# Fitting a minibinder to a RidA family protein

The surface this binder covered was a patch of helices and adjoining loops on a RidA family protein from Alphaproteobacteria. Much of it was charged or polar, with aromatic and small nonpolar side chains scattered across it. The binder, 74 residues long, lay against it with four strands and their loops. All structures and binding outcomes here were computed, and none was checked by experiment.

Target sequence: MPPRAIVPPAFRPASEHLKLSPAIASGDHVFLSGTTGSDVNGDMPTDPETQIRAAFDKIATTLHAAGLSFQSVVEMTTYHVGLRDHFDLFNAIRLDYVADPYPAWTAVEVAGLRREGAIVEIRMIAAASPVSSDQSTP

Starting binder: MKKLTVEEIKKESGLKNLVALIETKNLYLLKYDDTGLGFLNFNKKTKKVYLSIFPNMSKEEVKAIVEAIKKLMK

The predicted pose of the binder on its target:
């Protein structure tokens, strides 16, 4: 079974230019590329809340194209520039998107992100199958 | 509890460009058209809206969506 790329129409030019998939389905999981909060023109908003919400909303676009939602996400890694300055804001915004059962989460501070001006990059892994969430019962 | 659909919001707001609704913990995420990157965010608790990366949505369109959601939540 070959992997299947998931490319929302809005992301196709960037996907082709950068040679990456917004998400790729493999087995029972969908792996999303790290996502930052740049706008439609590739410009990075300077307002932290705007960047964080844009990153989550881009992820929502990719999940929607996959037929999934934030309820499908099982693992999240976040990479922060200035983590101590923005973590409380990031966490408050995050809780507008994710809910119980919450994804596994690692947050780390990094020296920089590929997109100039980015304060966060969010990478998610989602389950593509209805099987695993019910295995907590006998 | 009433579960909203994008079709109900389209009818109540009169807007044709709404293509999807995603519900999260605190948000209704409304995708305005197939060509855009993000969603109109409607906070279910505060009733406030946030427009992520959608510079072309008019104030009248936002108002129509907000009023439609508020009516349908009752």
């Amino acid at each position: 079974m070959p992997p299947r790329a998931i490319v929302p129409p809005a992301f196709r030019p960037a996907s082709e230019h950068l040679k990456l998939s917004p998400a790729i389905a493999s087995g029972d999981h969908v792996f999303l590329s790290g996502t930052t909060g740049s706008d439609v023109n590739g410009d990075m908003p300077t307002d932290p809340e705007t960047q964080i919400r844009a990153a989550f909303d881009k992820i929502a676009t990719t999940l929607h194209a996959a037929g999934l939602s934030f309820q499908s996400v099982v693992e999240m890694t976040t990479y922060h520039v200035g983590l101590r300055d923005h973590f409380d804001l990031f966490n408050a915004i995050r809780l507008d998107y994710v809910a119980d059962p919450y994804p596994a989460w690692t947050a780390v501070e990094v020296a920089g992100l590929r997109r100039e001006g980015a304060i966060v990059e969010i990478r998610m892994i989602a389950a593509a199958s209805p099987v695993s969430s019910d295995q907590s019962t006998p | 509890m009433k579960k909203l659909t994008v079709e109900e919001i389209k009818k109540e707001s009169g807007l044709k460009n709404l293509v999807a609704l995603i519900e999260t913990k605190n948000l209704y995420l409304l995708k305005y058209d197939d060509t855009g990157l993000g969603f109109l965010n409607f906070n279910k608790k505060t009733k406030k809206v946030y427009l992520s990366i959608f510079p072309n949505m008019s104030k009248e369109e936002v108002k129509a969506i907000v009023e439609a959601i508020k009516k349908l939540m009752k």

At the start, the binder's first two strands and the loop between them reached from target H64 to D96 and Y97. Its third and fourth strands crossed the target helix bearing T50, R53 and D57. Each mutant was made from the best design so far, the baseline, and compared with it.

## Around target D96 and D57

L27F+S52A was computed to be unfavorable. Binder L27 had rested against target D96 and Y97, while binder S52 hydrogen-bonded to target D57. Alanine lacks that hydroxyl and phenylalanine needs more room, but the mutant had no reliable pose, and either edit could have been responsible.

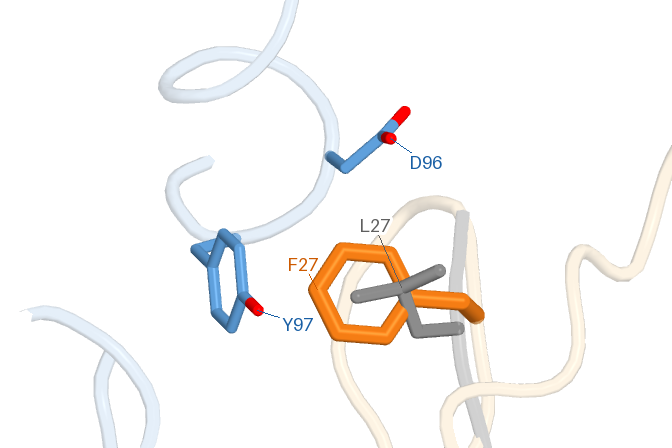
L27F overlaid on the baseline pose near target D96 and Y97, with the old side chain gray, the new one orange and target residues blue. Each close-up shows one of several predicted models, with close polar atoms joined by dashes; some don't hold up in repeat predictions, and the text doesn't count them.

With N26K+S52V, predicted binding was weaker. Binder N26 had hydrogen-bonded to target D96 and the backbone of L95, a job suited to a short amide. Lysine may have been too long for it, and valine could not replace serine's bond to target D57. The mutant's placement was uncertain.

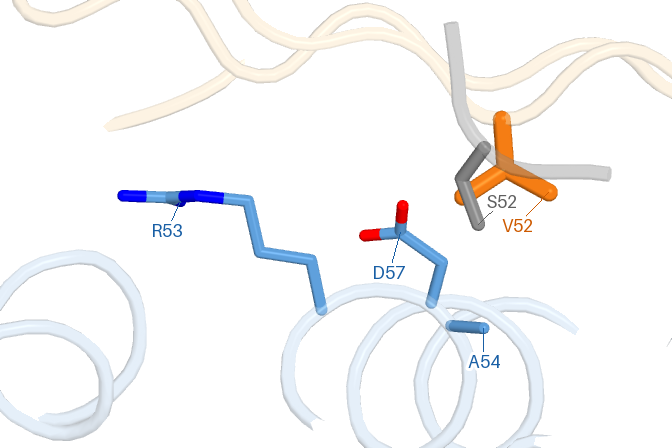
S52V beside target R53, A54 and D57.

N26F+F39N also weakened predicted binding. It removed the same loop amide, along with the binder ring that had lain against target D57 and T61. No dependable pose emerged, though trading polar and aromatic character plausibly suited neither site.

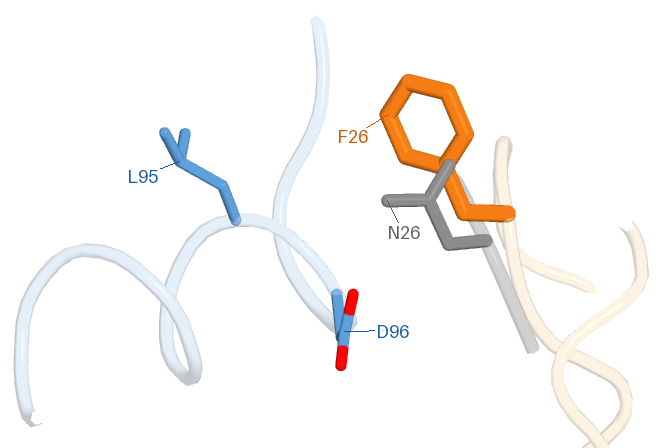
N26F overlaid on the baseline pose near target L95 and D96.

## The third strand, near target T61

G38K was computed to be unfavorable. Binder G38 had made no steady target contact, and the lysine mutant could not be placed with confidence. A long, charged side chain may have been hard to accommodate there.

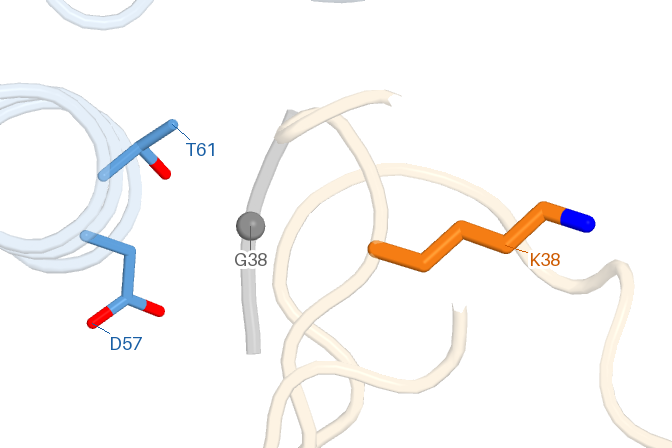
G38K overlaid on the baseline pose near target D57 and T61.

For G38S, predicted binding was weaker too, again without a trustworthy pose. Lost contacts did not explain it. Since even small, neutral serine fared poorly, the position may have needed glycine's minimal size or its backbone freedom.

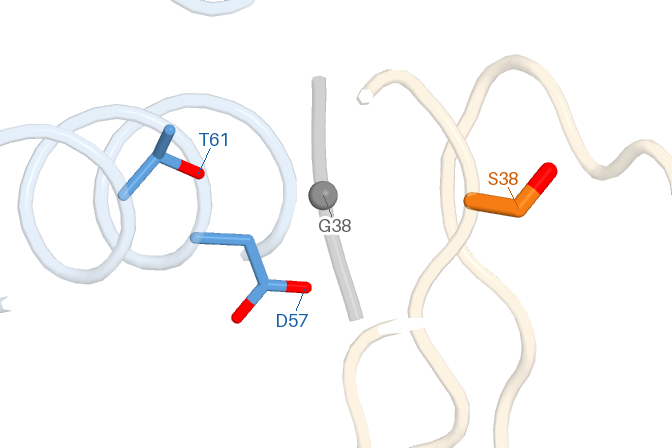
G38S overlaid on the baseline pose near target D57 and T61.

## The first strand and its loop

T24R gave weaker predicted binding. Binder T24 had nestled against target F70 and Y97 while hydrogen-bonding to the backbone of D96. Threonine offers a methyl and a hydroxyl in little space, which arginine probably could not imitate. The new pose was unresolved.

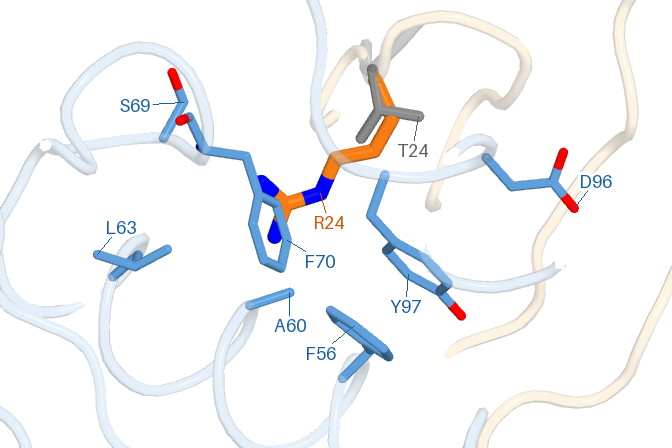
T24R overlaid on the baseline pose among target residues including F70, D96 and Y97.

A20M was computed to be favorable and became the baseline. Both alanine and methionine touched target H64, so the gain brought no new partner. The longer, flexible side chain presumably covered the histidine ring better, enough to offset the loss of contact between binder F39 and target T61.

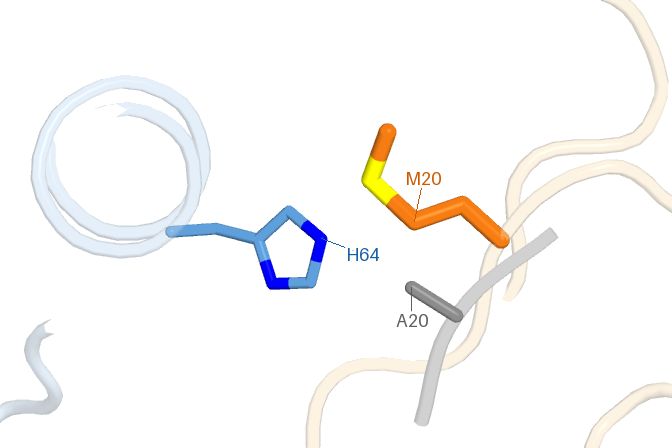
A20M beside target H64.

## From target Y102 to D57

K25Y+F39D made predicted binding far weaker. Binder K25 had lain along target V98 and A99 and hydrogen-bonded to Y102, while binder F39 leaned on target D57. An aspartate facing that aspartate suggested charge repulsion, but with paired edits and no credible pose, the cause stayed open.

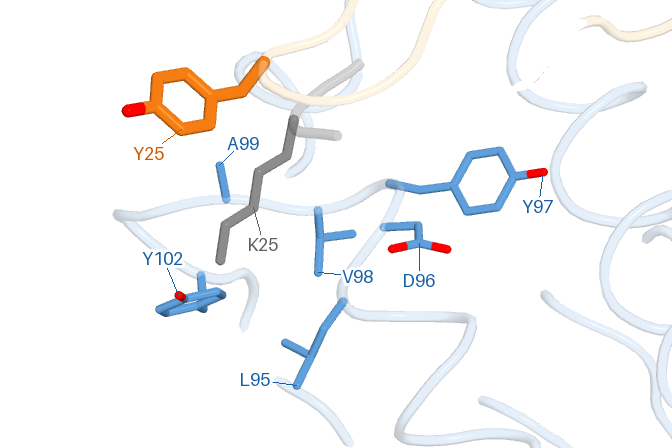
K25Y overlaid on the baseline pose near target V98, A99 and Y102.

K25M+L27H was computed to be strongly unfavorable. Methionine kept much of lysine's length but lacked the amine for bonding to target Y102. Histidine put a polar ring where leucine had met target D96 and Y97. Either might have mattered, and the mutant found no convincing placement.

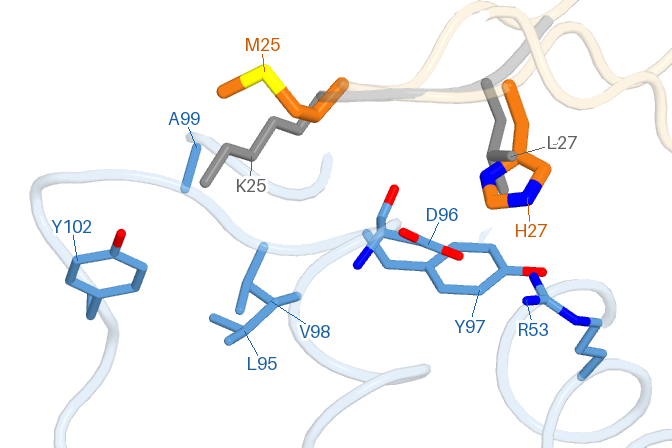
K25M and L27H near target D96, Y97, A99 and Y102.

Predicted binding was much weaker for M20G+N41T. Glycine stripped away the side chain covering target H64. Binder N41 had bridged target D57 and Y97 with hydrogen bonds, a span that shorter, branched threonine might not manage. The pose was too uncertain to check this.

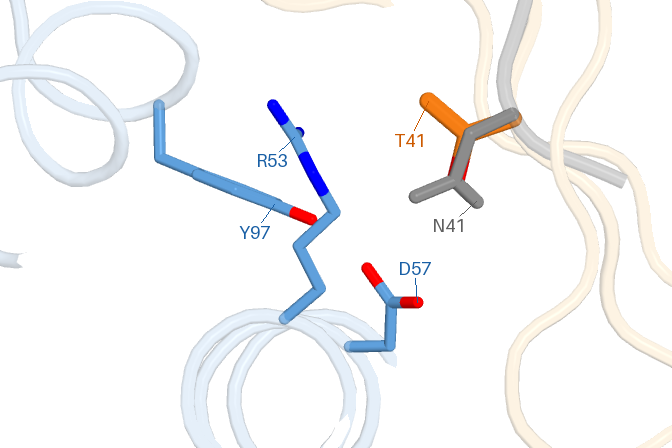
N41T overlaid on the baseline pose near target R53, D57 and Y97.

## Along the target helix from E49 to T61

L29I+Y50H strengthened predicted binding, and both edits joined M20 in the baseline. Binder L29 had only grazed target D57, A60 and Y97, whereas isoleucine, branching nearer the backbone, settled against D57 and Y97. Binder H50 kept tyrosine's packing with target T50 and R53 and a hydrogen bond to T50, lost the bond to its backbone, and added contact with E49.

Elsewhere, binder F39 reached target K58 and binder S52 reached target A54, while binder L37 left target A10. This mutant alone could not divide the credit.

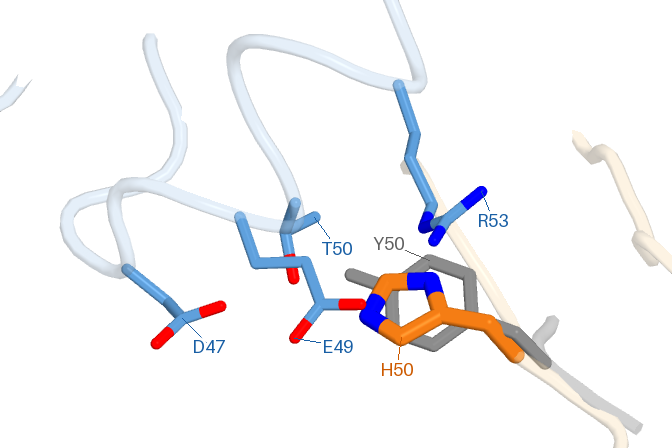
Y50H beside target D47, E49, T50 and R53.

K31V+I53G was computed to be favorable, and both edits were carried forward. Binder K31 had brushed target A10 and T61, and valine brushed only T61. Binder I53 had packed against target D39 and A54, whereas glycine scarcely reached D39. Binder L37 also lost contact with target D39. These thinner contacts did not explain the gain, although relief of crowding or loop strain was possible.

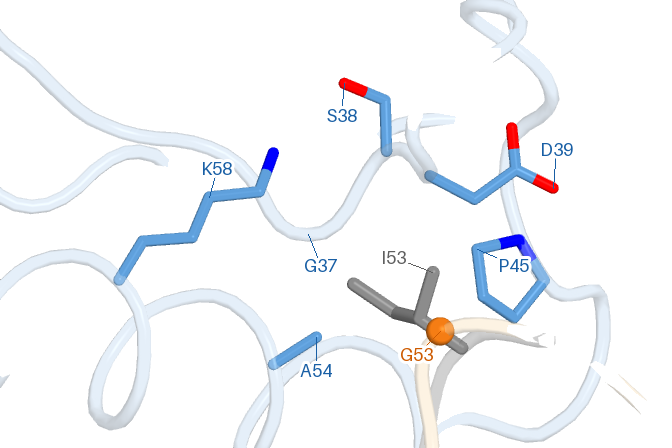
I53G near target D39, A54 and K58.

With F39P, predicted binding became far weaker. The binder's phenylalanine had spanned target D57 and K58, but proline touched only D57. Proline also lacks the backbone hydrogen used in strand pairing, so it may have disturbed the sheet as well as removing the ring's broad surface.

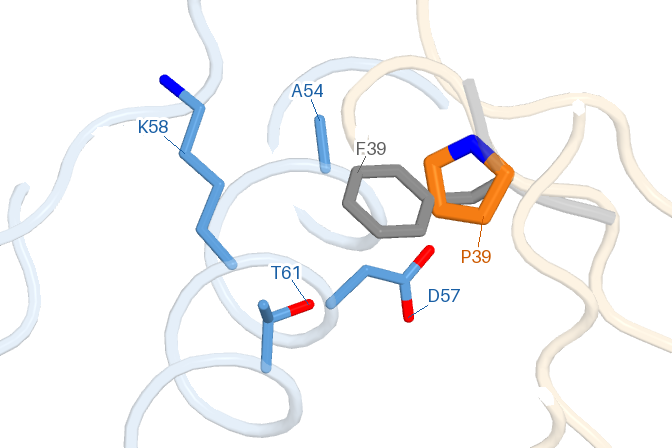
F39P beside target A54, D57, K58 and T61.

The reversion H50Y was computed to be unfavorable. Tyrosine still met target E49 and R53 but lost histidine's packing and hydrogen bond with T50, and a new contact between binder F54 and target D43 did not compensate. Tyrosine had reached T50 in earlier designs, so the smaller ring's apparently better fit may have depended on its surroundings.

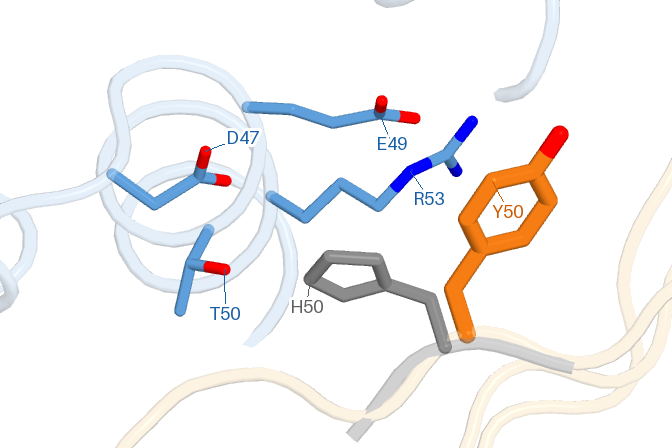
H50Y beside target D47, E49, T50 and R53.

## Beside target Y97

I29L+N43L led to weaker predicted binding. Back at binder position 29, leucine kept target D57 but lost Y97. Binder N43 had skimmed target D96, and its replacement merely skimmed R53 and D96. The nearby binder loop loosened too: T24 lost target Y97, K25 lost target A99, and N26 lost its backbone-to-backbone bond with target D96. One or both edits may have shifted how that loop sat.

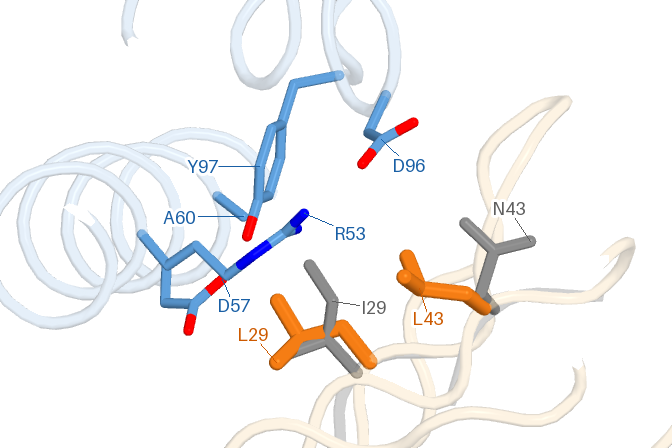
I29L and N43L near target R53, D57, D96 and Y97.

## Near target V40 and A54

Predicted binding was stronger with L37V+K74Q, which became the baseline. Binder L37 had contacted target F11, V40 and K58, while the shorter valine sat against A10 and V40. Binder M20 also gained target T61, perhaps because the sheet settled differently. Neither residue at binder position 74 touched the target steadily, but the edits were not tested apart.

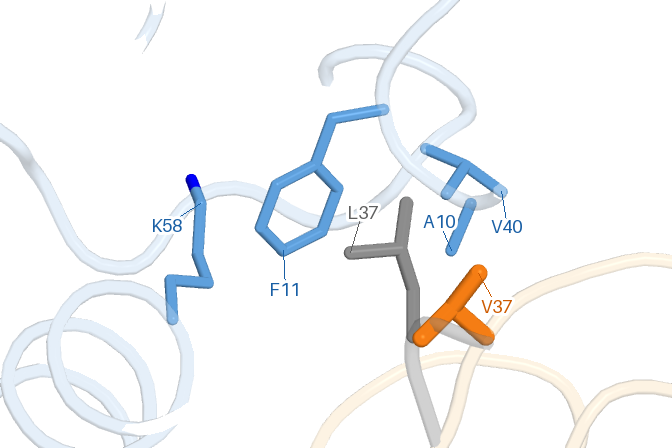
L37V among target A10, F11, V40 and K58.

L4I+S52I was computed to be unfavorable. Binder position 4 had no lasting target contact before or after. Binder S52 by then rested only on target A54, and isoleucine extended this to T50 and R53, but binder M20 lost target T61. Added bulk at one edge of the sheet may have lifted the other, though an effect of L4I could not be excluded.

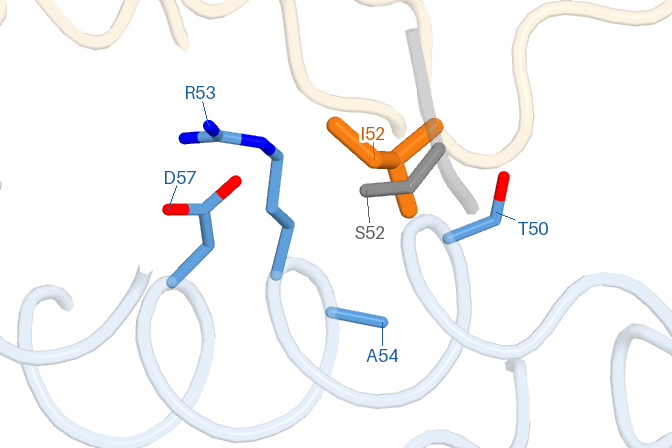
S52I beside target T50, R53, A54 and D57.

## The whole interface

The best design carried A20M+L29I+K31V+L37V+Y50H+I53G+K74Q. Its predicted binding was far stronger than the starting binder's, and its interface was modelled with confidence.

Final binder: MKKLTVEEIKKESGLKNLVMLIETKNLYILVYDDTGVGFLNFNKKTKKVHLSGFPNMSKEEVKAIVEAIKKLMQ

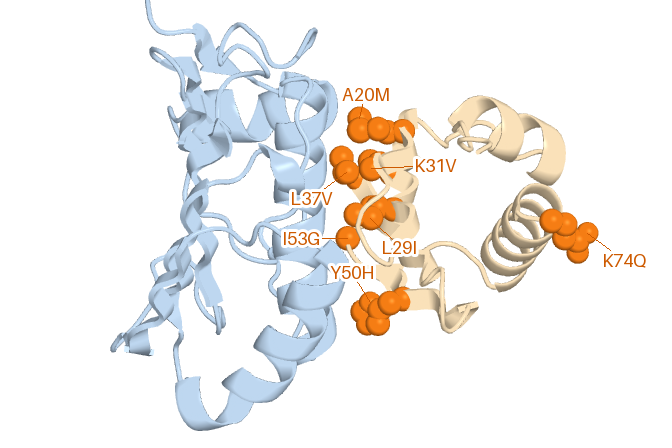
The final complex, with the target pale blue, the binder pale orange and side chains that differ from the start as orange spheres.

The predictions favored a binder that combined well-sized nonpolar side chains with short hydrogen-bonding ones. Along the target helix, that meant methionine at binder position 20 against T61 and H64, phenylalanine at 39 across D57 and K58, and histidine at 50 beside E49, T50 and R53. Single edits supported each choice, as they did compact threonine at 24, against target F70 and Y97, and glycine at 38.

Evidence from paired edits was less direct. It favored amides at binder positions 26 and 41, bonding around target D96, Y97 and D57, and branched aliphatic side chains at 27 and 29 against target Y97. Lysine at 25, valine at 37, serine at 52 and glycine at 53 completed the preferred binder face.

The predictions argued against adding a side chain at binder position 38, putting long basic residues at 24 or 26, giving up the ring at 39, or making 52 nonpolar. Extra contact was not always rewarded, and the favored designs appeared to be those that kept the whole sheet and its loops seated on the target.